# Antibody Fv substitutions against a bacterial DUF1697 domain-containing protein

Target, a bacterial DUF1697 domain-containing protein: MESQIALLRGINVGGKNNLSMNELVGYFHEKGCHNVQTYIQSGNVVFEHDKTWGASEAAEIAQAIAASKGFSPHILILSAYDWLRVIDDNPFPTDDGKALHCFFLDSTPEQPNLARLDKLKTAAESYRLAGQVFYLFAPDGIGRSKLAAAVESALGIPVTARNFNTVQKLATMLHEA

Starting Fv, with heavy (HC) and light (LC) chains each numbered sequentially: VH: QVQLQQSGADLVRPGASVKLSCTASGFPLISYHLHWVKQRPEQGLEWIGRILEPLRYIKYAPKFQDKATLTADTSSNTAYLQLSSLTSEDTAVYYCGRSLNNSSWGQGTTLTVSS VL: DIVMTQSQKLMSTSVGDRVSITCKASQIIYDDLAWYQQKPGQSPKPLIYLADPRYTGVPDRFTGSGSGTDFTLTINNVQSDDLADYFCLQLYPSTKTFGAGTKLELK

Structure prediction before any mutation:
């Protein structure tokens, strides 16, 4: 039984799309998941299941939430080994984990507009697109970053962003199958 | 604050095995890659491998796959490098480091293999 | 494995000089290159990450440049404290490899 990670996007934001972590655990239990744990209100879930989950299983969870809560969050599933690879492949300093963000991509972009991203980045910012992860090093924060704001449109696919402190925390929650 | 404290110098006979330790303070070992590096005089630095303890996510350089074994004990916040079938070519200083793109390295352990 | 070549094994210089240490990768590694300084009996100390930015506390007389396969560490206004071994390290997602090093010494 392999540990897997689910990342939700668009829950518990500005008093909208409210979903308690207890409710979230319940949806995963109803789909046969075990050892379901959450981390912080943004919707980070570590779980075990006999079957490797992907987009179809994520859609089933989103549909169950929609049916009972009236909204459908975006949900991305990653395997435990893919998660550890995200950490292993990081080329940027990790001394300040809030300066480093991982944008998790739903798929590999076919024609990413990196030229646009290069024009938008500041001298202090750096990025690396590695398969299905876009790493962004933004020592001045991402709140006013034109680069960070353009990632999804430039890549042409949905992304879910987490700071590296969250990425590292979730790794400590992984269990051996 | 962030520190990696390595075990002391060791003298061992050829053919034996040795287990070198690296204890982390100021951060949880479980959350970070811990790398091991070998340095012989005049030979420069060689990457041995790295360990990320969850799921025993370990990678070795090809040269060291049959020589080195990386383990970690999260309860003592300590990583280990075991070297087997020691020869004079294993005589070196061994360093541990937290993620090679970071500043945190241990002080090194001198291993001498001699009859 | 990606081979990192530092063709200059020994460089002689004088205090106040400008020195350039080169490192060449056997394949494209983009900006995934670090520079380290090592003095006798000490662990390596990082100087430069991602080919260009300096680690905290590194004097601005150390500058990194290059991308792809050809990289340079430049030391302006060399000080006696800068006399050491210098290593490049590639960090591209496969195995990690070091250059053989360049020793900087006084003329």
């Amino acid at each position: 039984m392999e540990s897997q990670i689910a990342l939700l996007r668009g829950i518990n934001v500005g008093g909208k799309n409210n979903l308690s972590m207890n409710e979230l655990v319940g949806y995963f239990h109803e789909k046969g998941c075990h050892n379901v744990q959450t981390y912080i209100q943004s919707g980070n879930v570590v779980f075990e299941h006999d079957k490797t989950w992907g987009a179809s299983e994520a859609a089933e969870i989103a549909q169950a939430i929609a049916a009972s809560k009236g909204f459908s969050p975006h949900i991305l599933i990653l395997s435990a080994y893919d998660w550890l690879r995200v950490i292993d492949d990081n080329p940027f300093p990790t001394d300040d984990g809030k300066a480093l963000h991982c944008f998790f991509l739903d798929s590999t972009p076919e024609q990413p507009n990196l030229a646009r991203l290069d024009k938008l980045k500041t001298a202090a910012e750096s990025y690396r697109l590695a398969g299905q992860v876009f790493y962004l090093f933004a020592p001045d924060g991402i709140g006013r970053s034109k680069l960070a704001a353009a990632v999804e449109s430039a890549l042409g696919i949905p992304v879910t962003a987490r700071n590296f402190n969250t990425v590292q925390k979730l790794a400590t929650m992984l269990h051996e199958a | 604050q962030v520190q990696l404290q390595q075990s002391g110098a060791d003298l061992v006979r050829p053919g034996a095995s040795v287990k070198l330790s690296c204890t982390a303070s100021g951060f949880p070992l479980i959350s970070y890659h811990l790398h091991w590096v070998k340095q012989r005089p005049e030979q420069g630095l060689e990457w041995i491998g790295r360990i990320l303890e969850p799921l025993r996510y370990i990678k070795y350089a090809p040269k060291f796959q049959d020589k080195a074994t990386l383990t970690a004990d999260t309860s003592s916040n300590t990583a280990y490098l075991q070297l087997s079938s020691l020869t004079s070519e294993d005589t070196a200083v061994y360093y541990c480091g937290r993620s090679l793109n970071n500043s945190s390295w241990g002080q090194g352990t001198t291993l001498t293999v001699s009859s | 494995d990606i081979v990192m070549t530092q063709s200059q094994k020994l460089m002689s210089t004088s205090v106040g000089d400008r020195v350039s240490i080169t490192c060449k990768a056997s394949q494209i590694i983009y900006d995934d290159l670090a520079w380290y300084q090592q003095k006798p009996g000490q662990s390596p100390k990082p100087l430069i990450y991602l080919a260009d930015p300096r680690y905290t506390g590194v004097p601005d007389r150390f500058t990194g440049s290059g991308s792809g396969t050809d990289f340079t560490l430049t030391i302006n206004n060399v000080q006696s404290d800068d006399l050491a071994d210098y290593f490049c390290l590639q960090l591209y997602p496969s195995t990690k490899t070091f250059g053989a090093g360049t020793k900087l010494e006084l003329k």

All structures and effects described here are computed predictions, and none rests on a binding measurement.

## LC Y30H/Y49V

This candidate is predicted to diminish binding, and the starting Fv remains the working design. LC Tyr30, in CDR-L1, has no stable contact to lose, whereas the framework residue LC Tyr49 rests against Pro93 in a target loop. Aromatic rings pair well with proline, and valine may be too short to do the same job. This is an inference, since the substitutions come together and the candidate cannot be placed reliably on the target.

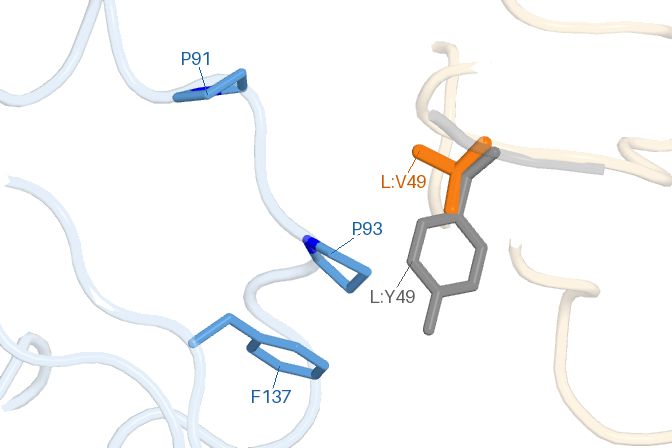
LC Y49V, overlaid on the earlier design's pose near target Pro91, Pro93 and Phe137, with the old side chain gray, the new one orange and target residues blue. These views use one predicted model apiece and draw its polar contacts as dashes; the text counts only contacts that most of the models share.

## HC H33K/N101F and LC L91Y

Predicted affinity increases, and this candidate becomes the working design. In CDR-H1, HC His33 touches Ile87 and hydrogen-bonds to Asp88 on a target helix. Lysine gives up Ile87 but forms a salt bridge with Asp88 and a hydrogen bond to its backbone, a natural match for an acidic site.

In CDR-H3, HC Phe101 keeps the asparagine's contact with target Pro91, while losing the Phe92 contact and the backbone hydrogen bonds to Asn90 and Phe92. LC Tyr91 grazes Pro91, where leucine had no lasting contact, and LC Tyr55 gains a hydrogen bond to target Asp95. The new charge pair is a plausible contributor, but no substitution can be credited alone.

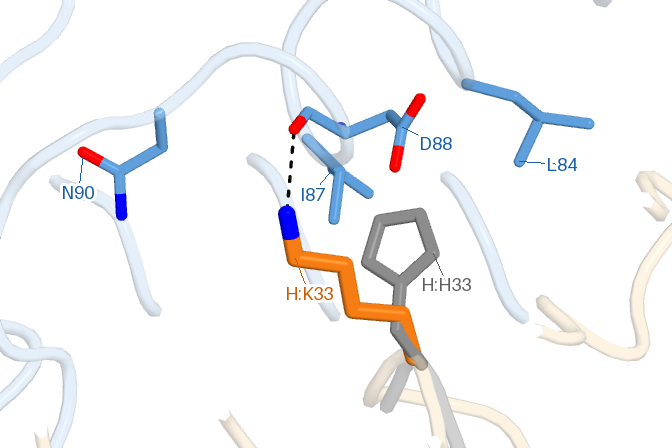
HC H33K with target Leu84, Ile87, Asp88 and Asn90.

## HC L52F

This substitution is predicted to be strongly deleterious and is dropped. HC Leu52, in CDR-H2, sits against Leu84 and Ile87 on the target helix, and with phenylalanine no dependable pose emerges. Both side chains are hydrophobic, so shape is the likely problem: a broad, rigid ring may not fit where leucine does.

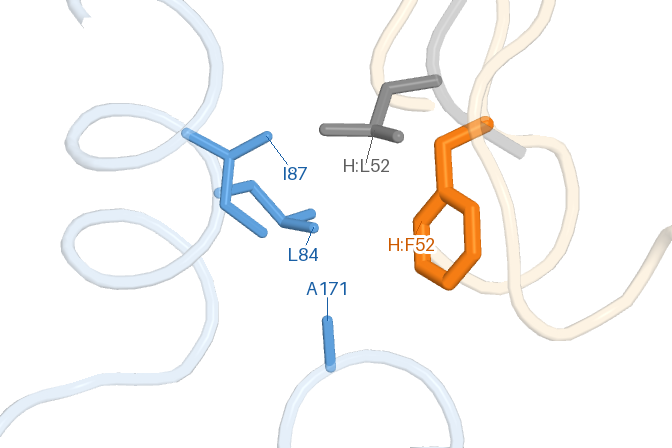
HC L52F with target Leu84, Ile87 and Ala171.

## HC S31N/L55Y

Predicted affinity decreases sharply, so neither substitution is kept. HC Ser31 hydrogen-bonds through its backbone to target Gln168, which asparagine could in principle also do. HC Leu55 lies among target Ala80, Tyr81, Leu84, His175 and Glu176, where tyrosine could be too bulky. That makes L55Y the likelier cause, although the candidate's uncertain placement and the paired substitutions leave the question open.

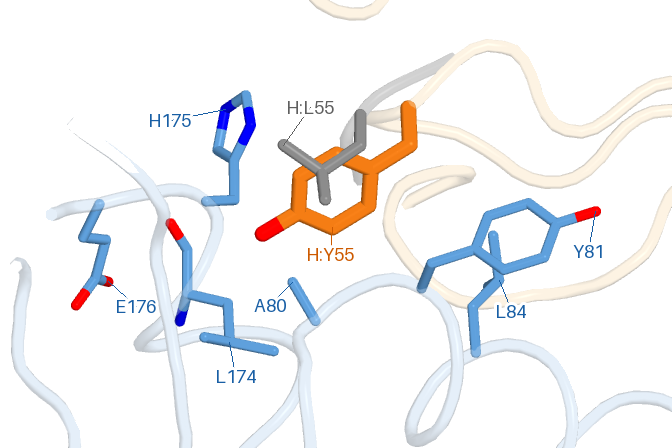
HC L55Y with target Ala80, Tyr81, Leu84, Leu174, His175 and Glu176.

## HC L55N

On its own, L55N is predicted to diminish binding greatly, and the working design keeps its leucine. Asparagine is close to leucine in size but puts a polar amide against the nonpolar surfaces of target Ala80, Tyr81 and Leu84. The model no longer settles on a binding mode. Taken with the tyrosine candidate, this suggests that the site needs both hydrophobic character and a particular shape.

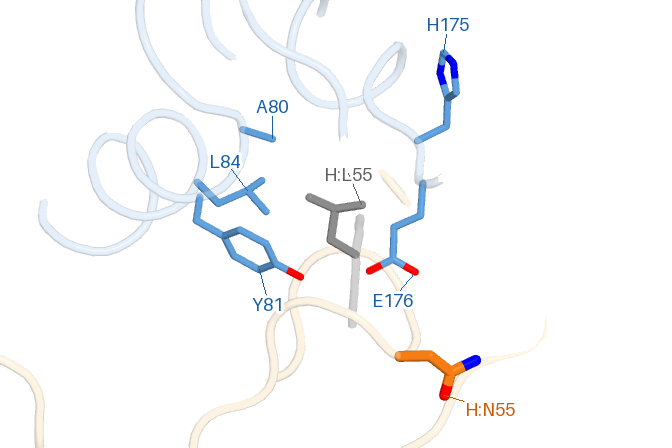
HC L55N, overlaid on the earlier design's pose, with target Ala80, Tyr81, Leu84, His175 and Glu176.

## HC F101L

Leucine here is predicted to be beneficial and enters the working design. It lies against target Pro91 just as phenylalanine does, and the hydrogen bond from LC Tyr55 to target Asp95 disappears, so the contacts do not explain the gain. A smaller, more flexible side chain may simply sit more easily beside this loop.

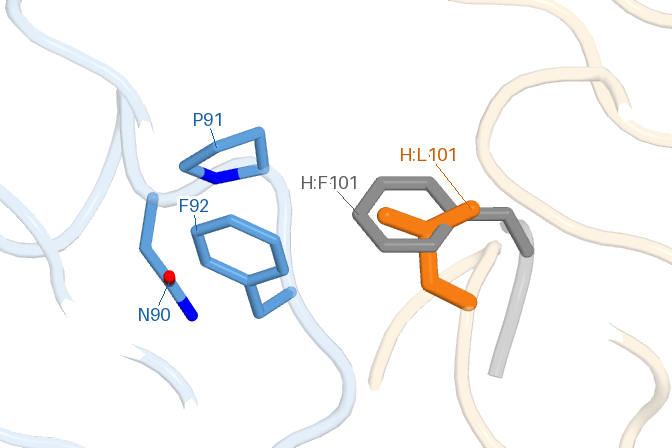
HC F101L with target Asn90, Pro91 and Phe92.

## HC I30L/Y57L

The pair is predicted to diminish binding and is not carried forward. HC Tyr57, in CDR-H2, spans Tyr81, Leu84, Arg85 and Asp88 along the target helix, while leucine reaches only Tyr81 and Leu84. At HC position 30, contact moves from target Thr172 to His175.

The surrounding interface shifts too. HC Ser31 picks up target Ala171 and HC Pro54 picks up His175, but HC Leu52 loses Ile87, HC Leu55 loses Glu176, and the salt bridge from HC Arg98 to Asp95 breaks. Those losses appear to outweigh the gains, though either substitution could be responsible.

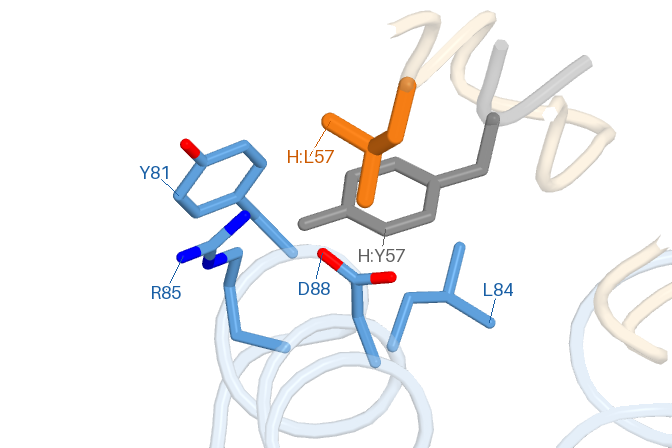
HC Y57L with target Tyr81, Leu84, Arg85 and Asp88.

## HC L55I/R56K/N102Y

These substitutions are predicted to be highly deleterious together, and the working design stands. The candidate has no reliable pose, so only the original contacts offer clues. HC Arg56 merely brushes target Glu176, and lysine preserves its charge. Isoleucine branches closer to the backbone than HC Leu55 and may fit its site by target Tyr81 and Leu84 poorly. Tyrosine is also much larger than HC Asn102, which lies against target Asp95. Either of the latter changes could account for the loss.

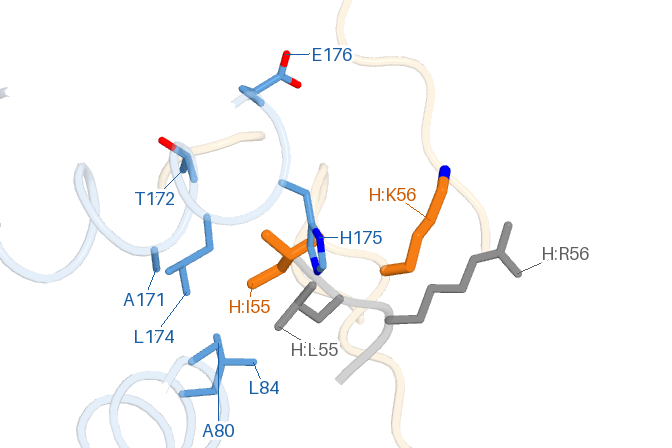
HC L55I/R56K with target Ala80, Leu84, Ala171, Thr172, Leu174, His175 and Glu176.

## HC R50N/R98N/N102K

A large decrease in predicted affinity rules this candidate out. HC Arg50 forms a salt bridge with target Asp88, and HC Arg98 forms one with Asp95. Neutral asparagines can make neither. Lysine at HC position 102 might have offered Asp95 a new partner, but no credible complex results. Removing both arginines at once is a plausible cause, though it does not show that each is needed.

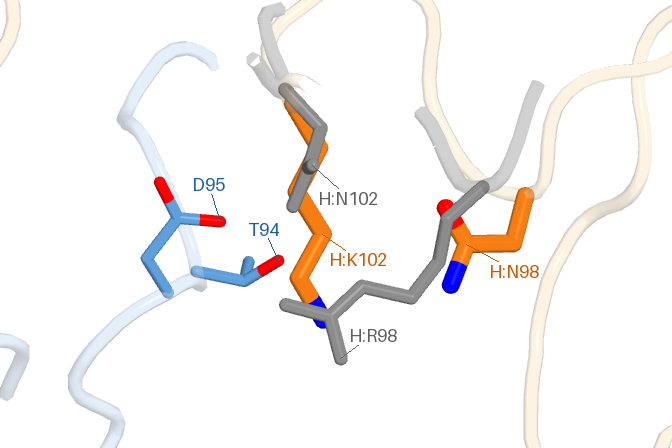
HC R98N/N102K with target Thr94 and Asp95.

## LC P53K

This substitution is predicted to be neutral, and the working design retains proline. LC Pro53, in CDR-L2, makes no steady contact with the target. Lysine just reaches Ser126 on a target strand, and LC Tyr55 comes to rest on target Pro93. These contacts evidently add little, as might be expected for a flexible side chain at the rim of the interface.

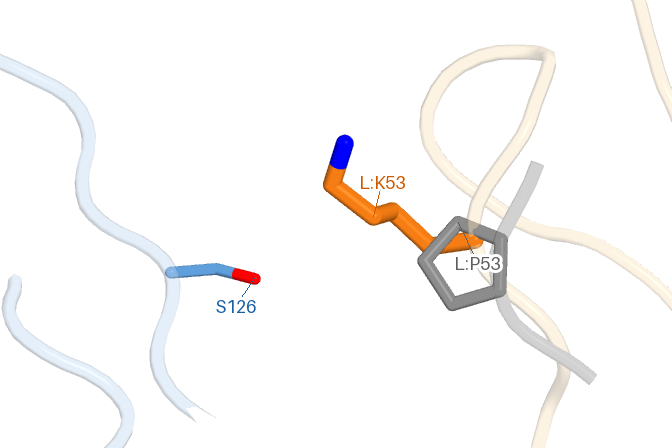
LC P53K with target Ser126.

## HC Y57L/N102S

Predicted affinity decreases steeply, and both substitutions are discarded. Leucine again removes the ring of HC Tyr57 from the target helix, while serine shortens the side chain next to target Asp95. Unlike I30L/Y57L, this candidate yields no trustworthy pose. The larger loss hints that HC Asn102 matters in its own right, but the two candidates also differ at HC position 30.

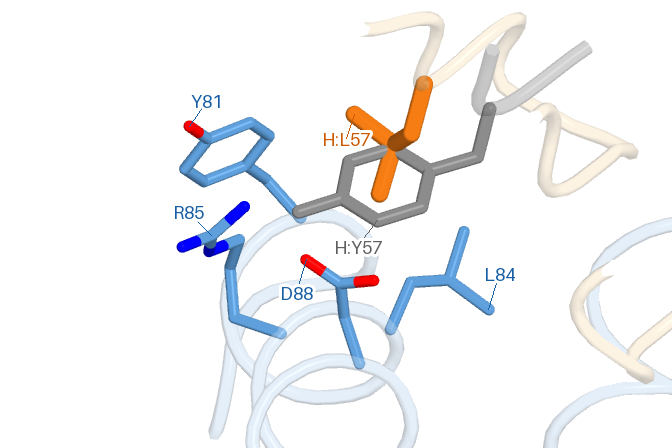
HC Y57L with target Tyr81, Leu84, Arg85 and Asp88.

## HC S31L/S99G

This pair is predicted to boost binding substantially and becomes part of the working design. HC Leu31 keeps the backbone hydrogen bond to target Gln168 and adds side-chain packing against Gln168 and Thr172. Even polar residues like these have carbon surfaces that leucine can cover and serine is too small to reach.

HC position 99 has no stable target contact as serine or glycine, but glycine may let CDR-H3 adjust. HC Ser103 gains a hydrogen bond to target Asp95, LC Tyr49 gains Phe92 and LC Tyr55 gains Pro93, while HC Tyr57 loses Arg85. The benefit could come from direct packing, loop adjustment or both.

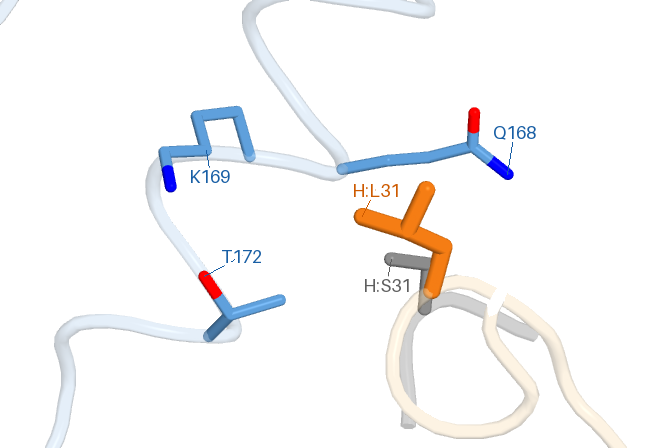
HC S31L with target Gln168, Lys169 and Thr172.

## HC N102R and LC Y91R

The two arginines are predicted to diminish binding severely and are not adopted. In the working design, HC Asn102 now hydrogen-bonds to both the backbone and side chain of target Thr94 and lies against Asp95, while LC Tyr91 rests on Pro91. The candidate's pose is unresolved. Arginine is probably too long to reproduce the amide's close hydrogen bonds, despite the acidic neighbor, and at LC position 91 it replaces a ring with a charge beside a nonpolar proline.

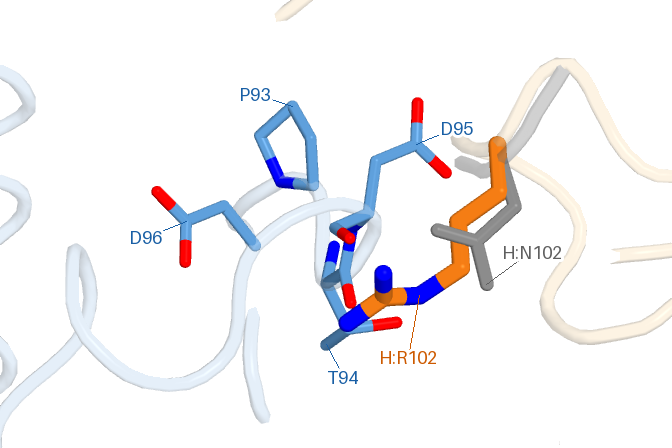
HC N102R, overlaid on the earlier design's pose, with target Pro93, Thr94, Asp95 and Asp96.

## HC Y32H/R50G and LC D32F

This combination is predicted to be beneficial and replaces the working design. HC His32 hydrogen-bonds to target Gln168, which tyrosine only leaned against. HC Gly50 abandons the salt bridge to target Asp88, but HC Lys59 takes up that role, so HC Arg50 is dispensable in this setting. LC Phe32 trades a salt bridge with target Arg128 for packing against it, a common arrangement for an aromatic ring and arginine.

Along the target loop, HC Leu101 moves from Pro91 to Pro93, and LC Tyr91 gains a hydrogen bond to the Pro91 backbone. HC Leu55 loses target Tyr81. The share of each substitution in the gain is unknown.

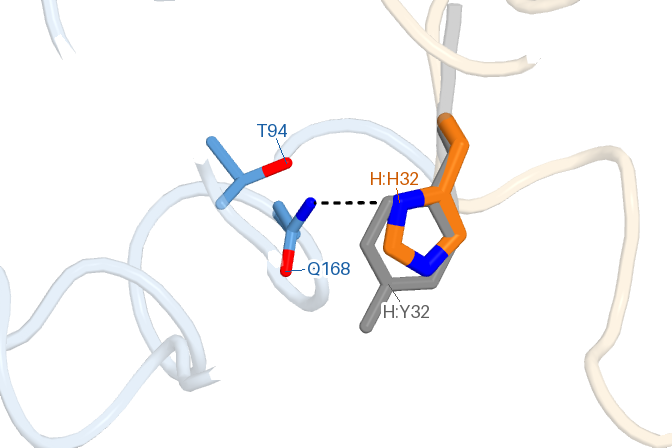
HC Y32H with target Thr94 and Gln168.

## The final design

The last working design is the best overall, with a confidently modelled interface and far higher predicted affinity than the start. It carries HC S31L/Y32H/H33K/R50G/S99G/N101L and LC D32F/L91Y.

Final sequence: VH: QVQLQQSGADLVRPGASVKLSCTASGFPLILHKLHWVKQRPEQGLEWIGGILEPLRYIKYAPKFQDKATLTADTSSNTAYLQLSSLTSEDTAVYYCGRGLLNSSWGQGTTLTVSS VL: DIVMTQSQKLMSTSVGDRVSITCKASQIIYDFLAWYQQKPGQSPKPLIYLADPRYTGVPDRFTGSGSGTDFTLTINNVQSDDLADYFCLQYYPSTKTFGAGTKLELK

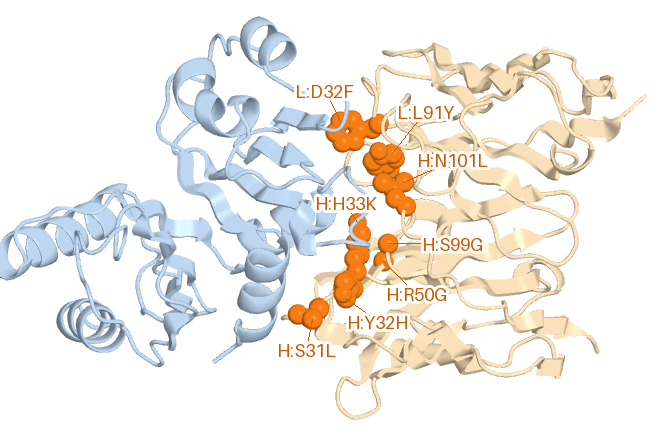
The whole final complex, with the target pale blue, the binder pale orange and side chains that differ from the start as orange spheres.

## What the predictions favor

Around target Leu84, the predictions favor leucine at HC positions 52 and 55, with HC Tyr57 lying along the helix. Near target Gln168 and Thr172, they favor hydrophobic packing from HC Ile30 and Leu31 and a hydrogen bond from HC His32.

Target Asp88 and Asp95 call for positive partners, supplied by HC Lys33 and Lys59 for the former and HC Arg98 for the latter. Target Arg128 accepts the ring of LC Phe32 while pairing with LC Asp31. The target loop from Pro91 to Pro93 suits leucines and tyrosines, namely HC Leu101 and LC Tyr49, Leu50, Tyr55 and Tyr91, while neighboring Thr94 suits the short amide of HC Asn102.

The clearest things to avoid are phenylalanine at HC position 52 and asparagine at HC position 55, each predicted to be strongly deleterious alone. Every candidate replacing HC Tyr57, Arg98 or Asn102, or LC Tyr49 or Tyr91, also loses predicted affinity, although always alongside other substitutions. The predictions favor keeping these residues and avoiding changes that leave a target aspartate without a charged partner.